# Refining a minibinder against a YbjN domain protein

The starting design was an 89-residue helical minibinder modelled against a YbjN domain-containing protein from Myxococcales. All structures and binding effects described here, however plausible, were computed rather than measured.

Target sequence: MGQLFDALERYFEDDDWHSERRDETTLEFRVDYGEGREWGCLALAIEDAEQFLFYSVLLERAPEDRRAELGEFVIRANYGLQVGNFELDLDDGEVRFKTSIDVEGTSLDHQLWRNLVDLNLMMMGVYYDGLMAVIGGDKTAAEAIAAIESRETSDA

Starting binder sequence: DLWDELFRAIGELASRFIKSQNPRILALLFRFRQALARSGGEDLQEIFERFRERVREEVGEEDEEAVEAYLERMEEIIEEIEEELEEER

Backbone model:
Amino acid sequence: MGQLFDALERYFEDDDWHSERRDETTLEFRVDYGEGREWGCLALAIEDAEQFLFYSVLLERAPEDRRAELGEFVIRANYGLQVGNFELDLDDGEVRFKTSIDVEGTSLDHQLWRNLVDLNLMMMGVYYDGLMAVIGGDKTAAEAIAAIESRETSDA
Amino acid sequence: DLWDELFRAIGELASRFIKSQNPRILALLFRFRQALARSGGEDLQEIFERFRERVREEVGEEDEEAVEAYLERMEEIIEEIEEELEEER
């Protein structure tokens, strides 16, 4: 195992996450966000590229007939985000939120990891109900985003 | 339910900062939420005070009034949760 992976394991152990090695670069675990909100997480250390990636992965895949609407949701959610983004795989319906960083020329900083991980988890948490409402057909993308992003509109 | 109200207040404040120039507050909100969820109802004032101090360090002048309103709301809810927990003993 490389230095980034060892540091990544130590971080999650110190923060009391139950993680398991998926392979030589990847830790995985589940997040229980409460009230039936649960998703999977992947943390990757790519030693040769000196990169760290973190994914929050929705457990439910979007049905084919909902993927276009979910694509609109994702585009609306992503616009204006400073760190991280949602990804939608149109071939299998997987939705995930990604944060990543290139640490070339520097050392691993636990606060940097914490910020990227915590931000990622909070973003999935904030958008979770909207994602599920669009997947389930209960809301359009625009309705779901409006409910989450609490912005007043100028309706003259 | 007071716990639902508290987590809702956290989510509302988070929504204000989703697309802000200072996204570090989102990370602090997550840590606050997680500490509350893991607390089992213990040490709530200590958890809140630590969060309040950290978020005050990060908020800019343009958001101070709104953030303080949420902090006051959250503190009131936490006080009520503590009163209910004391009554259950």
């Amino acid at each position: 195992m490389g230095q980034l992976f060892d540091a990544l394991e130590r971080y999650f152990e110190d923060d009391d996450w139950h993680s398991e090695r998926r392979d030589e670069t990847t830790l995985e675990f589940r997040v229980d966000y409460g009230e039936g909100r649960e998703w999977g997480c992947l943390a990757l250390a790519i030693e040769d590229a000196e990169q760290f990636l973190f994914y929050s992965v929705l457990l439910e895949r979007a049905p084919e007939d909902r993927r276009a609407e979910l694509g609109e949701f994702v585009i609306r959610a992503n616009y204006g985000l400073q760190v991280g983004n949602f990804e939608l795989d149109l071939d299998d319906g997987e939705v995930r939120f990604k944060t990543s960083i290139d640490v070339e020329g520097t050392s691993l900083d636990h606060q940097l990891w914490r910020n990227l991980v915590d931000l990622n988890l909070m973003m999935m948490g904030v958008y979770y109900d909207g994602l599920m409402a669009v997947i389930g057909g209960d809301k359009t993308a625009a309705e779901a985003i409006a409910a989450i992003e609490s912005r007043e509109t100028s309706d003259a | 339910d007071l716990w639902d109200e508290l987590f809702r207040a956290i989510g509302e404040l988070a929504s204000r900062f989703i697309k802000s120039q200072n996204p570090r507050i989102l990370a602090l909100l997550f840590r606050f939420r997680q500490a509350l969820a893991r607390s089992g109802g213990e040490d709530l004032q200590e958890i809140f005070e630590r969060f309040r101090e950290r978020v005050r360090e990060e908020v800019g002048e343009e958001d101070e009034e709104a953030v303080e309103a949420y902090l006051e709301r959250m503190e009131e809810i936490i006080e009520e949760i503590e009163e209910e927990l004391e009554e259950e003993r």

The binder's second helix lay along a target helix, with binder L26 against target L119 and M123, and binder F30 among target W17, Y33, D118, L121 and M122. Binder R31 formed salt bridges with target D15 and D118. In the preceding loop, binder I18 rested on target M123, V126 and Y127, while binder K19 reached target E149 and the backbone of R76, A77 and Y79.

Each candidate was made from, and compared with, the current lead, initially this design. Substitutions always refer to the binder.

## Candidate 1

L29F+F30R+R33E+R38F altered the second helix. L29 had grazed target M122, F30 had occupied the patch around it, and R33 and R38 had hydrogen-bonded to the backbone of target Y33 and D15, respectively. The set was predicted to destabilize the complex greatly. No reliable pose emerged, but placing a charge in a largely nonpolar patch while removing backbone hydrogen bonds was a plausible cause.

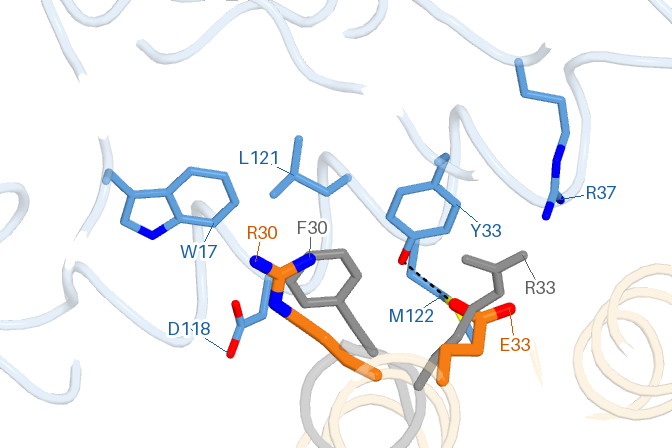
F30R and R33E, with old side chains in gray and new ones in orange, beside target W17, Y33, D118 and M122 in blue. Here and below, any dashes link polar atoms that lie close in one sampled model; the text counts only contacts that most of the models share.

## Candidate 2

I10M+F30D replaced a first-helix isoleucine that skimmed target M122, along with the ring lying between target Y33 and M122. The prediction was a much less stable complex. The binder could not be placed with confidence, though an aspartate at position 30 would probably be repelled by target D118.

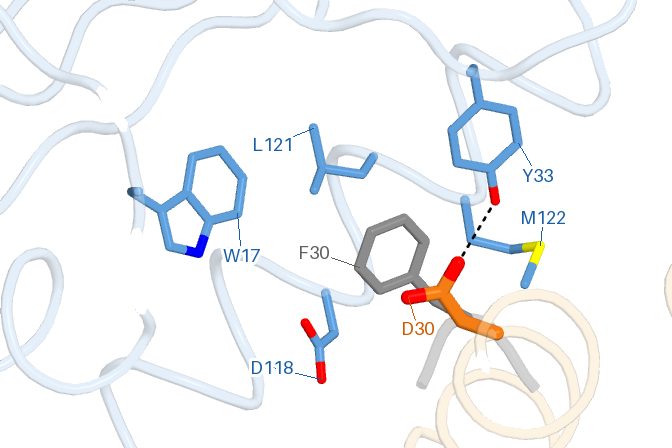
F30D among target W17, Y33, D118, L121 and M122.

## Candidate 3

L26R+R33L exchanged second-helix residues that had rested on target L119 and M123, and on target Y33, respectively. Together they were predicted to destabilize the complex severely. The pose was uncertain; burying arginine against leucine and methionine may have carried a heavy desolvation cost.

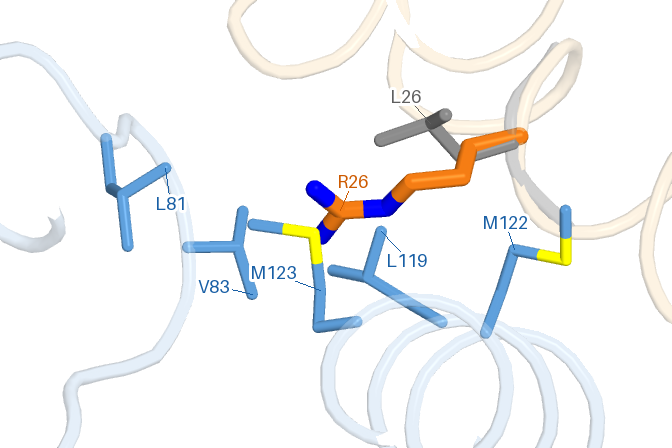
L26R, laid onto the earlier design's pose, near target L119, M122 and M123.

## Candidate 4

D4A+F7Y+P23T+A37Q spanned the first two helices. D4 had sat near the like-charged target E35 and P23 against target L119, while F7 and A37 had no consistent partners. The combination was predicted to stabilize the complex and became the current lead.

A4 only brushed target E35, T23 leaned on target Q82, and Q37 hydrogen-bonded to the backbone of target D32. Y7 remained unengaged. Relief of repulsion and the added hydrogen bond may both have helped, but their contributions could not be separated.

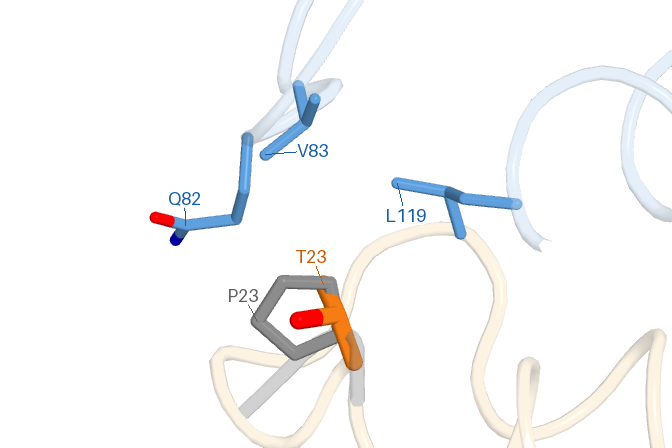
P23T beside target Q82, V83 and L119.

## Candidate 5

S15A+I18V+Q37R+R38K shortened the loop isoleucine and replaced residues hydrogen-bonded to the target backbone: S15 to I148, Q37 to D32 and R38 to D15. Predicted stability was essentially unchanged, so the lead was kept. V18 retained the packing on target M123, V126 and Y127. R37 added a salt bridge with target D32, perhaps offsetting the hydrogen bonds lost at binder positions 15 and 38.

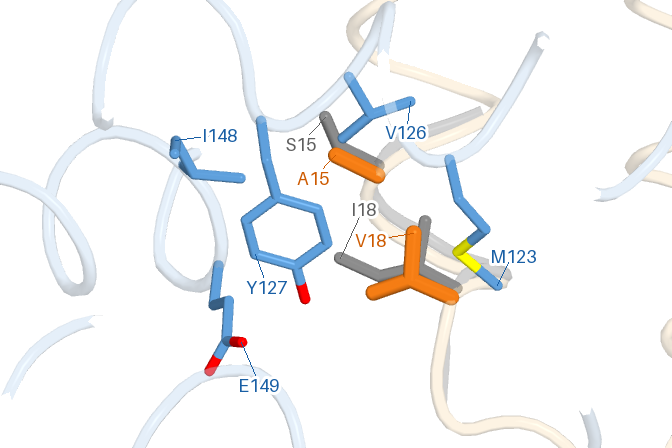
I18V and S15A near target M123, V126, Y127 and I148.

## Candidate 6

In L29I+F30H+R33Q+Y70V, the main interface residues replaced were F30, against target D118, L121 and M122, and R33, on target Y33. L29 and fourth-helix Y70 had only grazed target M122 and R151, respectively. A large destabilization was predicted.

H30 and Q33 hydrogen-bonded to target Y33, and I29 settled against target M122. Elsewhere, binder Q21 gained contacts, but binder K19, L26 and R31 lost those with target L81, L119 and Y11, respectively. The local gains may have come at the expense of overall fit.

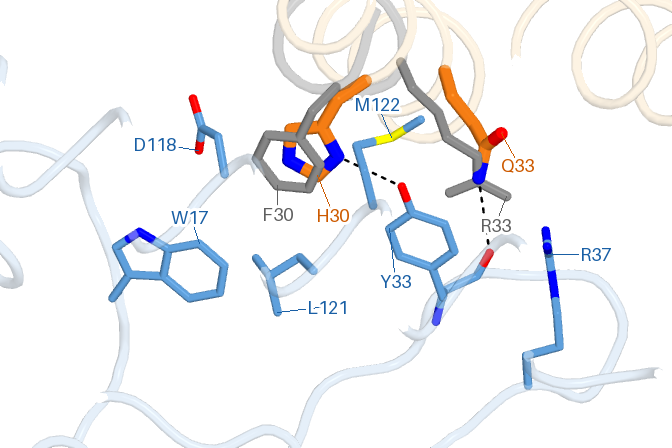
F30H and R33Q with target Y33, D118, L121 and M122.

## Candidate 7

L26V+R31E+Q37W+R38E ran along the second helix. L26 had covered target L119 and M122, R31 had paired with target D15 and D118, and Q37 and R38 had bonded to the target backbone. These substitutions were predicted to destabilize the complex sharply. None of the new residues made more than glancing contact. Glutamates probably suited this acidic region poorly, and valine may have been too short to replace leucine.

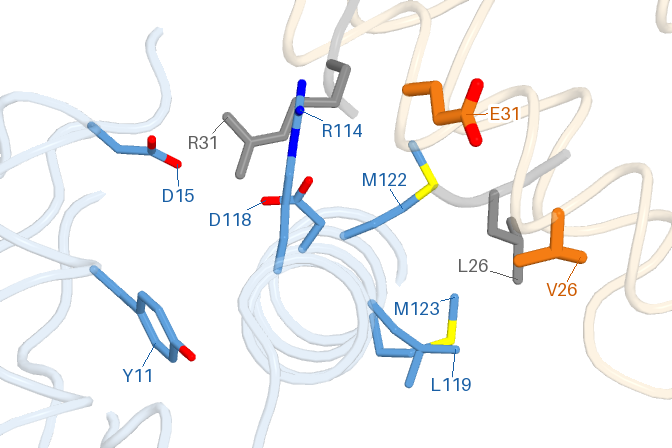
R31E and L26V facing target D15, R114, D118, L119 and M122.

## Candidate 8

R33V+R38K replaced the arginines bonded to the backbone of target Y33 and D15. The pair was predicted to destabilize the complex. V33 still lay against target Y33 but could not hydrogen-bond through its side chain, K38 scarcely reached the target, and binder Q37 lost its bond to target D32. The combined loss of polar anchoring was the likely cost.

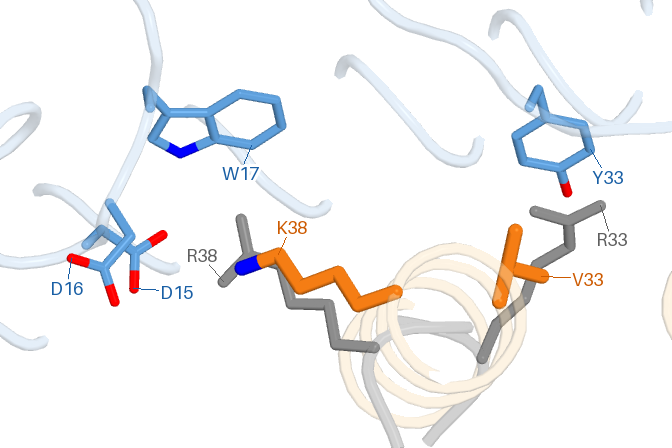
R33V and R38K beside target D15, D16, W17 and Y33.

## Candidate 9

I10D+L29F changed residues in the first and second helices that had each lightly touched target M122. The complex was predicted to be far less stable. F29 packed against that methionine, while D10 stayed at its edge. These contacts did not explain the loss, although a charge in place of isoleucine might have disturbed the binder's own packing.

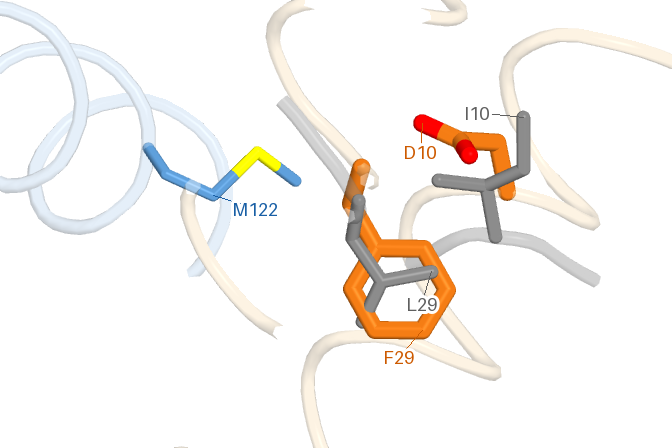
L29F and I10D around target M122.

## Candidate 10

K19E+L29W enlarged the leucine bordering target M122 and reversed the charge of the loop lysine, which had engaged target E149 and the backbone of R76, A77 and Y79. Strong destabilization was predicted, with no dependable pose. Glutamate cannot donate hydrogen bonds to backbone carbonyls and would probably repel target E149, though the bulky tryptophan may also have contributed.

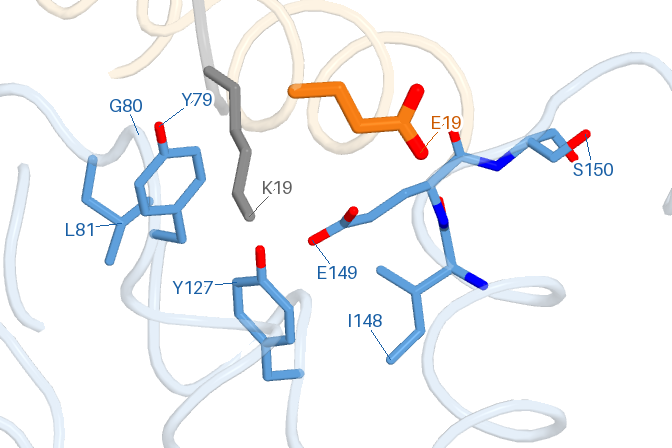
K19E, laid onto the earlier design's pose, near target Y79, G80, L81 and E149.

## Candidate 11

A27V+F30N changed neighbouring turns of the second helix. A27 had hardly reached target D118, whereas F30 had pressed on target D118, L121 and M122. This pair was predicted to stabilize the complex and was carried into the current lead.

V27 packed against target N115, D118 and L119. N30 hydrogen-bonded to target D118 and stayed against M122, although binder R31 lost a bond to target Y11. Valine probably filled unused space, while a neutral amide could donate a hydrogen bond to the carboxylate that aspartate would repel. Neither substitution was tested alone.

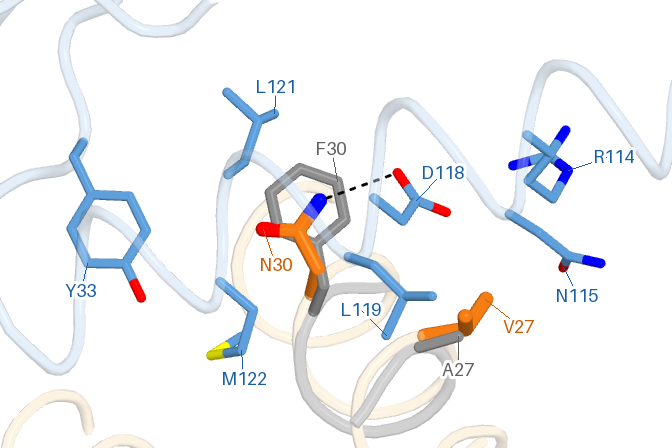
F30N and A27V against target N115, D118, L119 and M122.

## Candidate 12

R16Y+Q37E replaced a first-helix arginine in marginal contact with target R151 and the glutamine bonded to the backbone of target D32. The predicted effect was destabilizing. Both new residues made only faint contact, although binder N30 gained a hydrogen bond to target Y33. E37 had lost the amide donor and brought negative charge near target D32, a likely penalty.

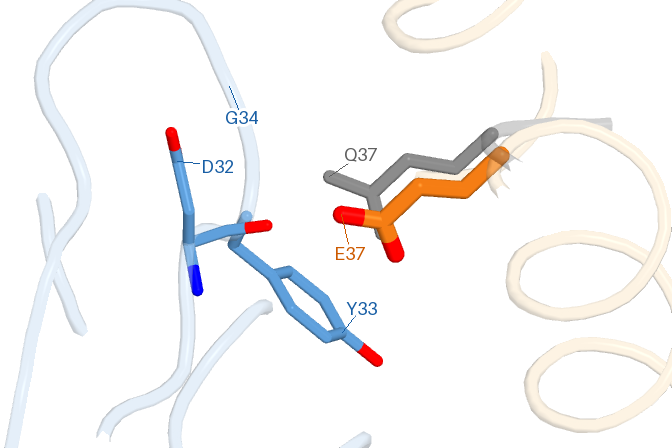
Q37E beside target D32, Y33 and G34.

## Candidate 13

G11L+R33V added a side chain where the first helix had just skirted target V126, and replaced the arginine that lay on target Y33 and bonded to its backbone. Predicted to stabilize the complex, this candidate became the current lead.

L11 packed against target Y33, R37 and G125, and V33 kept contact with Y33. Binder A4 now rested on target E35, and binder Y7 on target Y33 and G34. Since R33V had also appeared in the unfavourable candidate 8, leucine's engagement of the first helix seemed the likelier source of the gain, though the backgrounds differed.

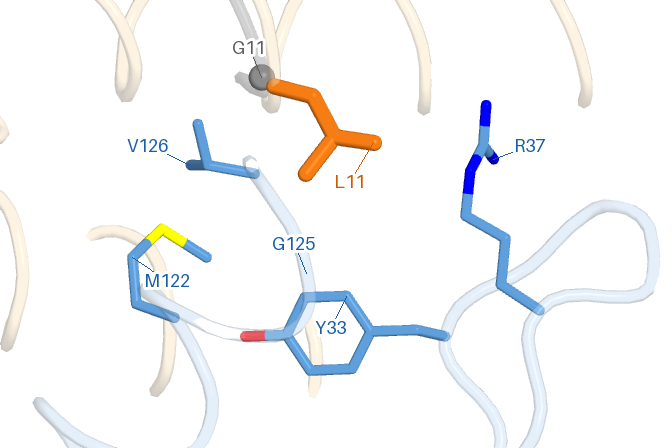
G11L among target Y33, R37, G125 and V126.

## Candidate 14

I18V+N30F+Q37R+F51L included a return to the original ring at position 30. N30 had hydrogen-bonded to target Y33 and D118, I18 had covered target M123, V126 and Y127, and Q37 had touched target D32. Third-helix F51 had no lasting target contact. The set was predicted to destabilize the complex greatly.

V18 kept its partners, F30 reached target W17 but lacked the hydrogen bonds, and neither R37 nor L51 engaged the target. Because candidate 5 had tolerated I18V and Q37R, suspicion fell on the lost asparagine or on altered internal packing from F51L.

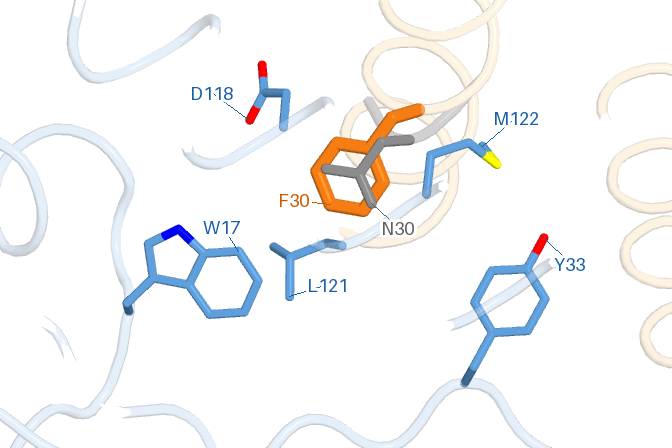
N30F with target W17, Y33, D118, L121 and M122.

## Candidate 15

D1N+A14M neutralized the terminal aspartate near target E35 and enlarged a first-helix alanine seated on target M122. Predicted stability fell steeply. N1 hydrogen-bonded to target E35 and M14 reached target Y33 and V126, but binder L26 and V27 both lost their packing on target L119. The longer side chain may have wedged the second helix away.

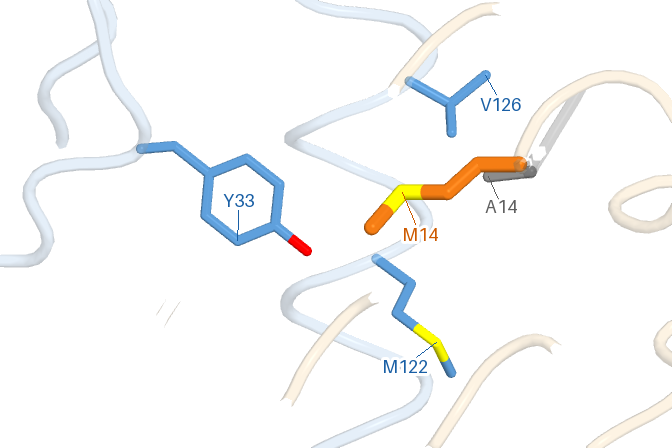
A14M near target Y33, M122 and V126.

## Candidate 16

A14L+T23V changed the same alanine on target M122, plus a threonine loosely adjoining target Q82 and L119. The pair was predicted to destabilize the complex severely. L14 contacted target M122 and V126, and V23 met target N115, but binder L11 came away from target Y33 and G125, and binder S15 lost its packing on target I148. Together with candidate 15, this suggested little room at position 14, although neither enlargement was isolated.

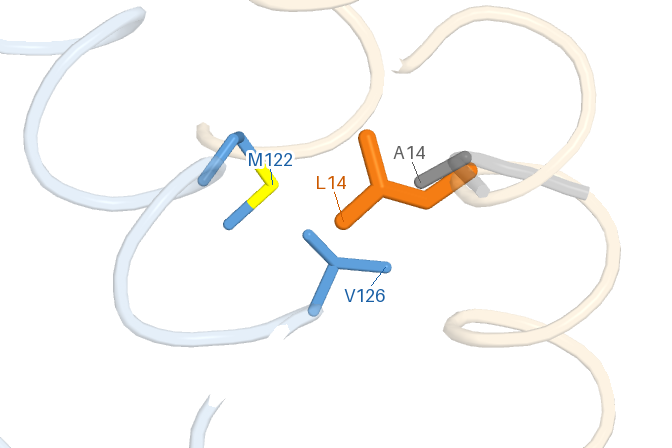
A14L against target M122 and V126.

## Candidate 17

A4F+L11D altered the first helix, where A4 had lain against target E35 and L11 against target Y33, R37 and G125. A less stable complex was predicted. F4 kept contact with target E35 and D11 formed a salt bridge with target R37, but the leucine's packing disappeared and binder Y7 left target Y33. The ion pair apparently did not repay the lost nonpolar contact.

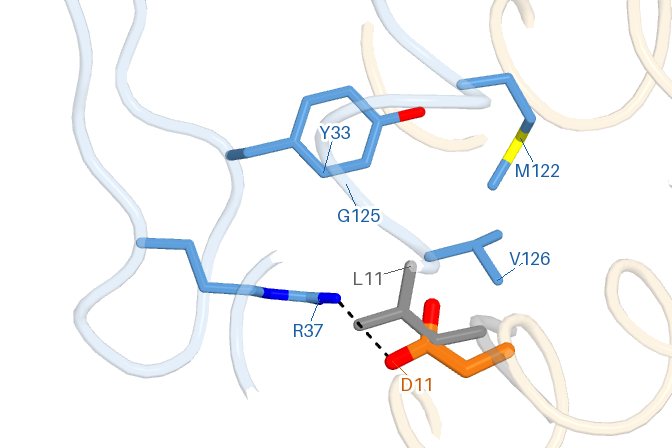
L11D beside target Y33, R37 and G125.

## Candidate 18

R31L+Q37G removed an arginine paired with target D118 but close to the like-charged target R114, and a glutamine resting on target D32. The substitutions were predicted to leave stability about the same, and the lead was retained. L31 only skimmed target R114 and D118, G37 made no persistent contact, and binder L11 gained packing on target V126. Lost attraction and relieved repulsion may have roughly cancelled.

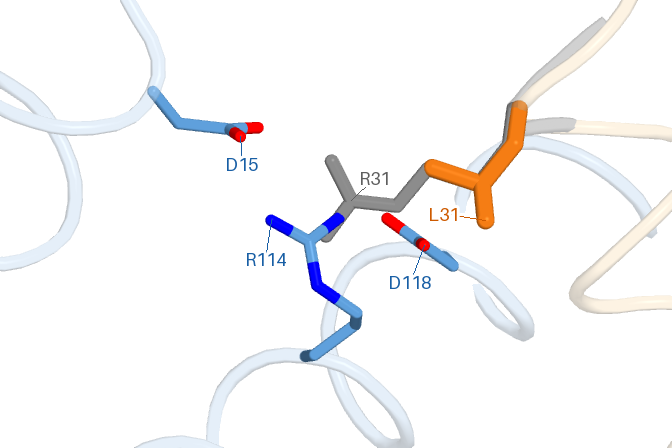
R31L near target D15, R114 and D118.

## What the target wants from a binder

The best design was candidate 13, which carried D4A+F7Y+G11L+P23T+A27V+F30N+R33V+A37Q. It was predicted to form a far more stable complex than the starting design, with a confidently modelled interface.

Final binder sequence: DLWAELYRAILELASRFIKSQNTRILVLLNRFVQALQRSGGEDLQEIFERFRERVREEVGEEDEEAVEAYLERMEEIIEEIEEELEEER

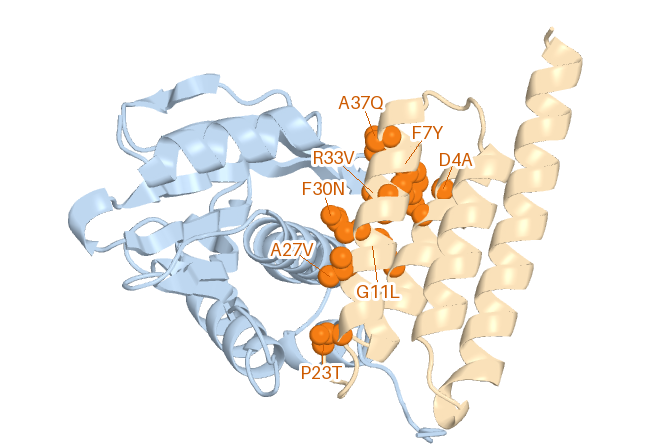
The whole final complex, with the target in pale blue, the binder in pale orange and side chains that differ from the start as orange spheres.

The predictions favoured nonpolar side chains along the target helix and nearby Y33: binder L11 against target Y33 and G125, I18 on target M123, V126 and Y127, and L26 and V27 over target L119. Within that surface, they favoured a small alanine at binder position 14, facing target M122.

The preferred polar anchors were binder K19, engaging the target backbone and E149, and binder N30, bridging target Y33 and D118. Binder R38 added a backbone hydrogen bond at target D15, while positions 31, 33 and 37 allowed some variation, depending on the accompanying changes.

Because every candidate combined substitutions, rules for single positions remain inferences. The predictions argued against bulk at binder position 14, charge at 10, 11, 26 or 30, and acidic side chains at 4, 19, 31, 37 or 38, all of which faced target carboxylates. Above all, they favoured new contacts that left the neighbouring packing intact.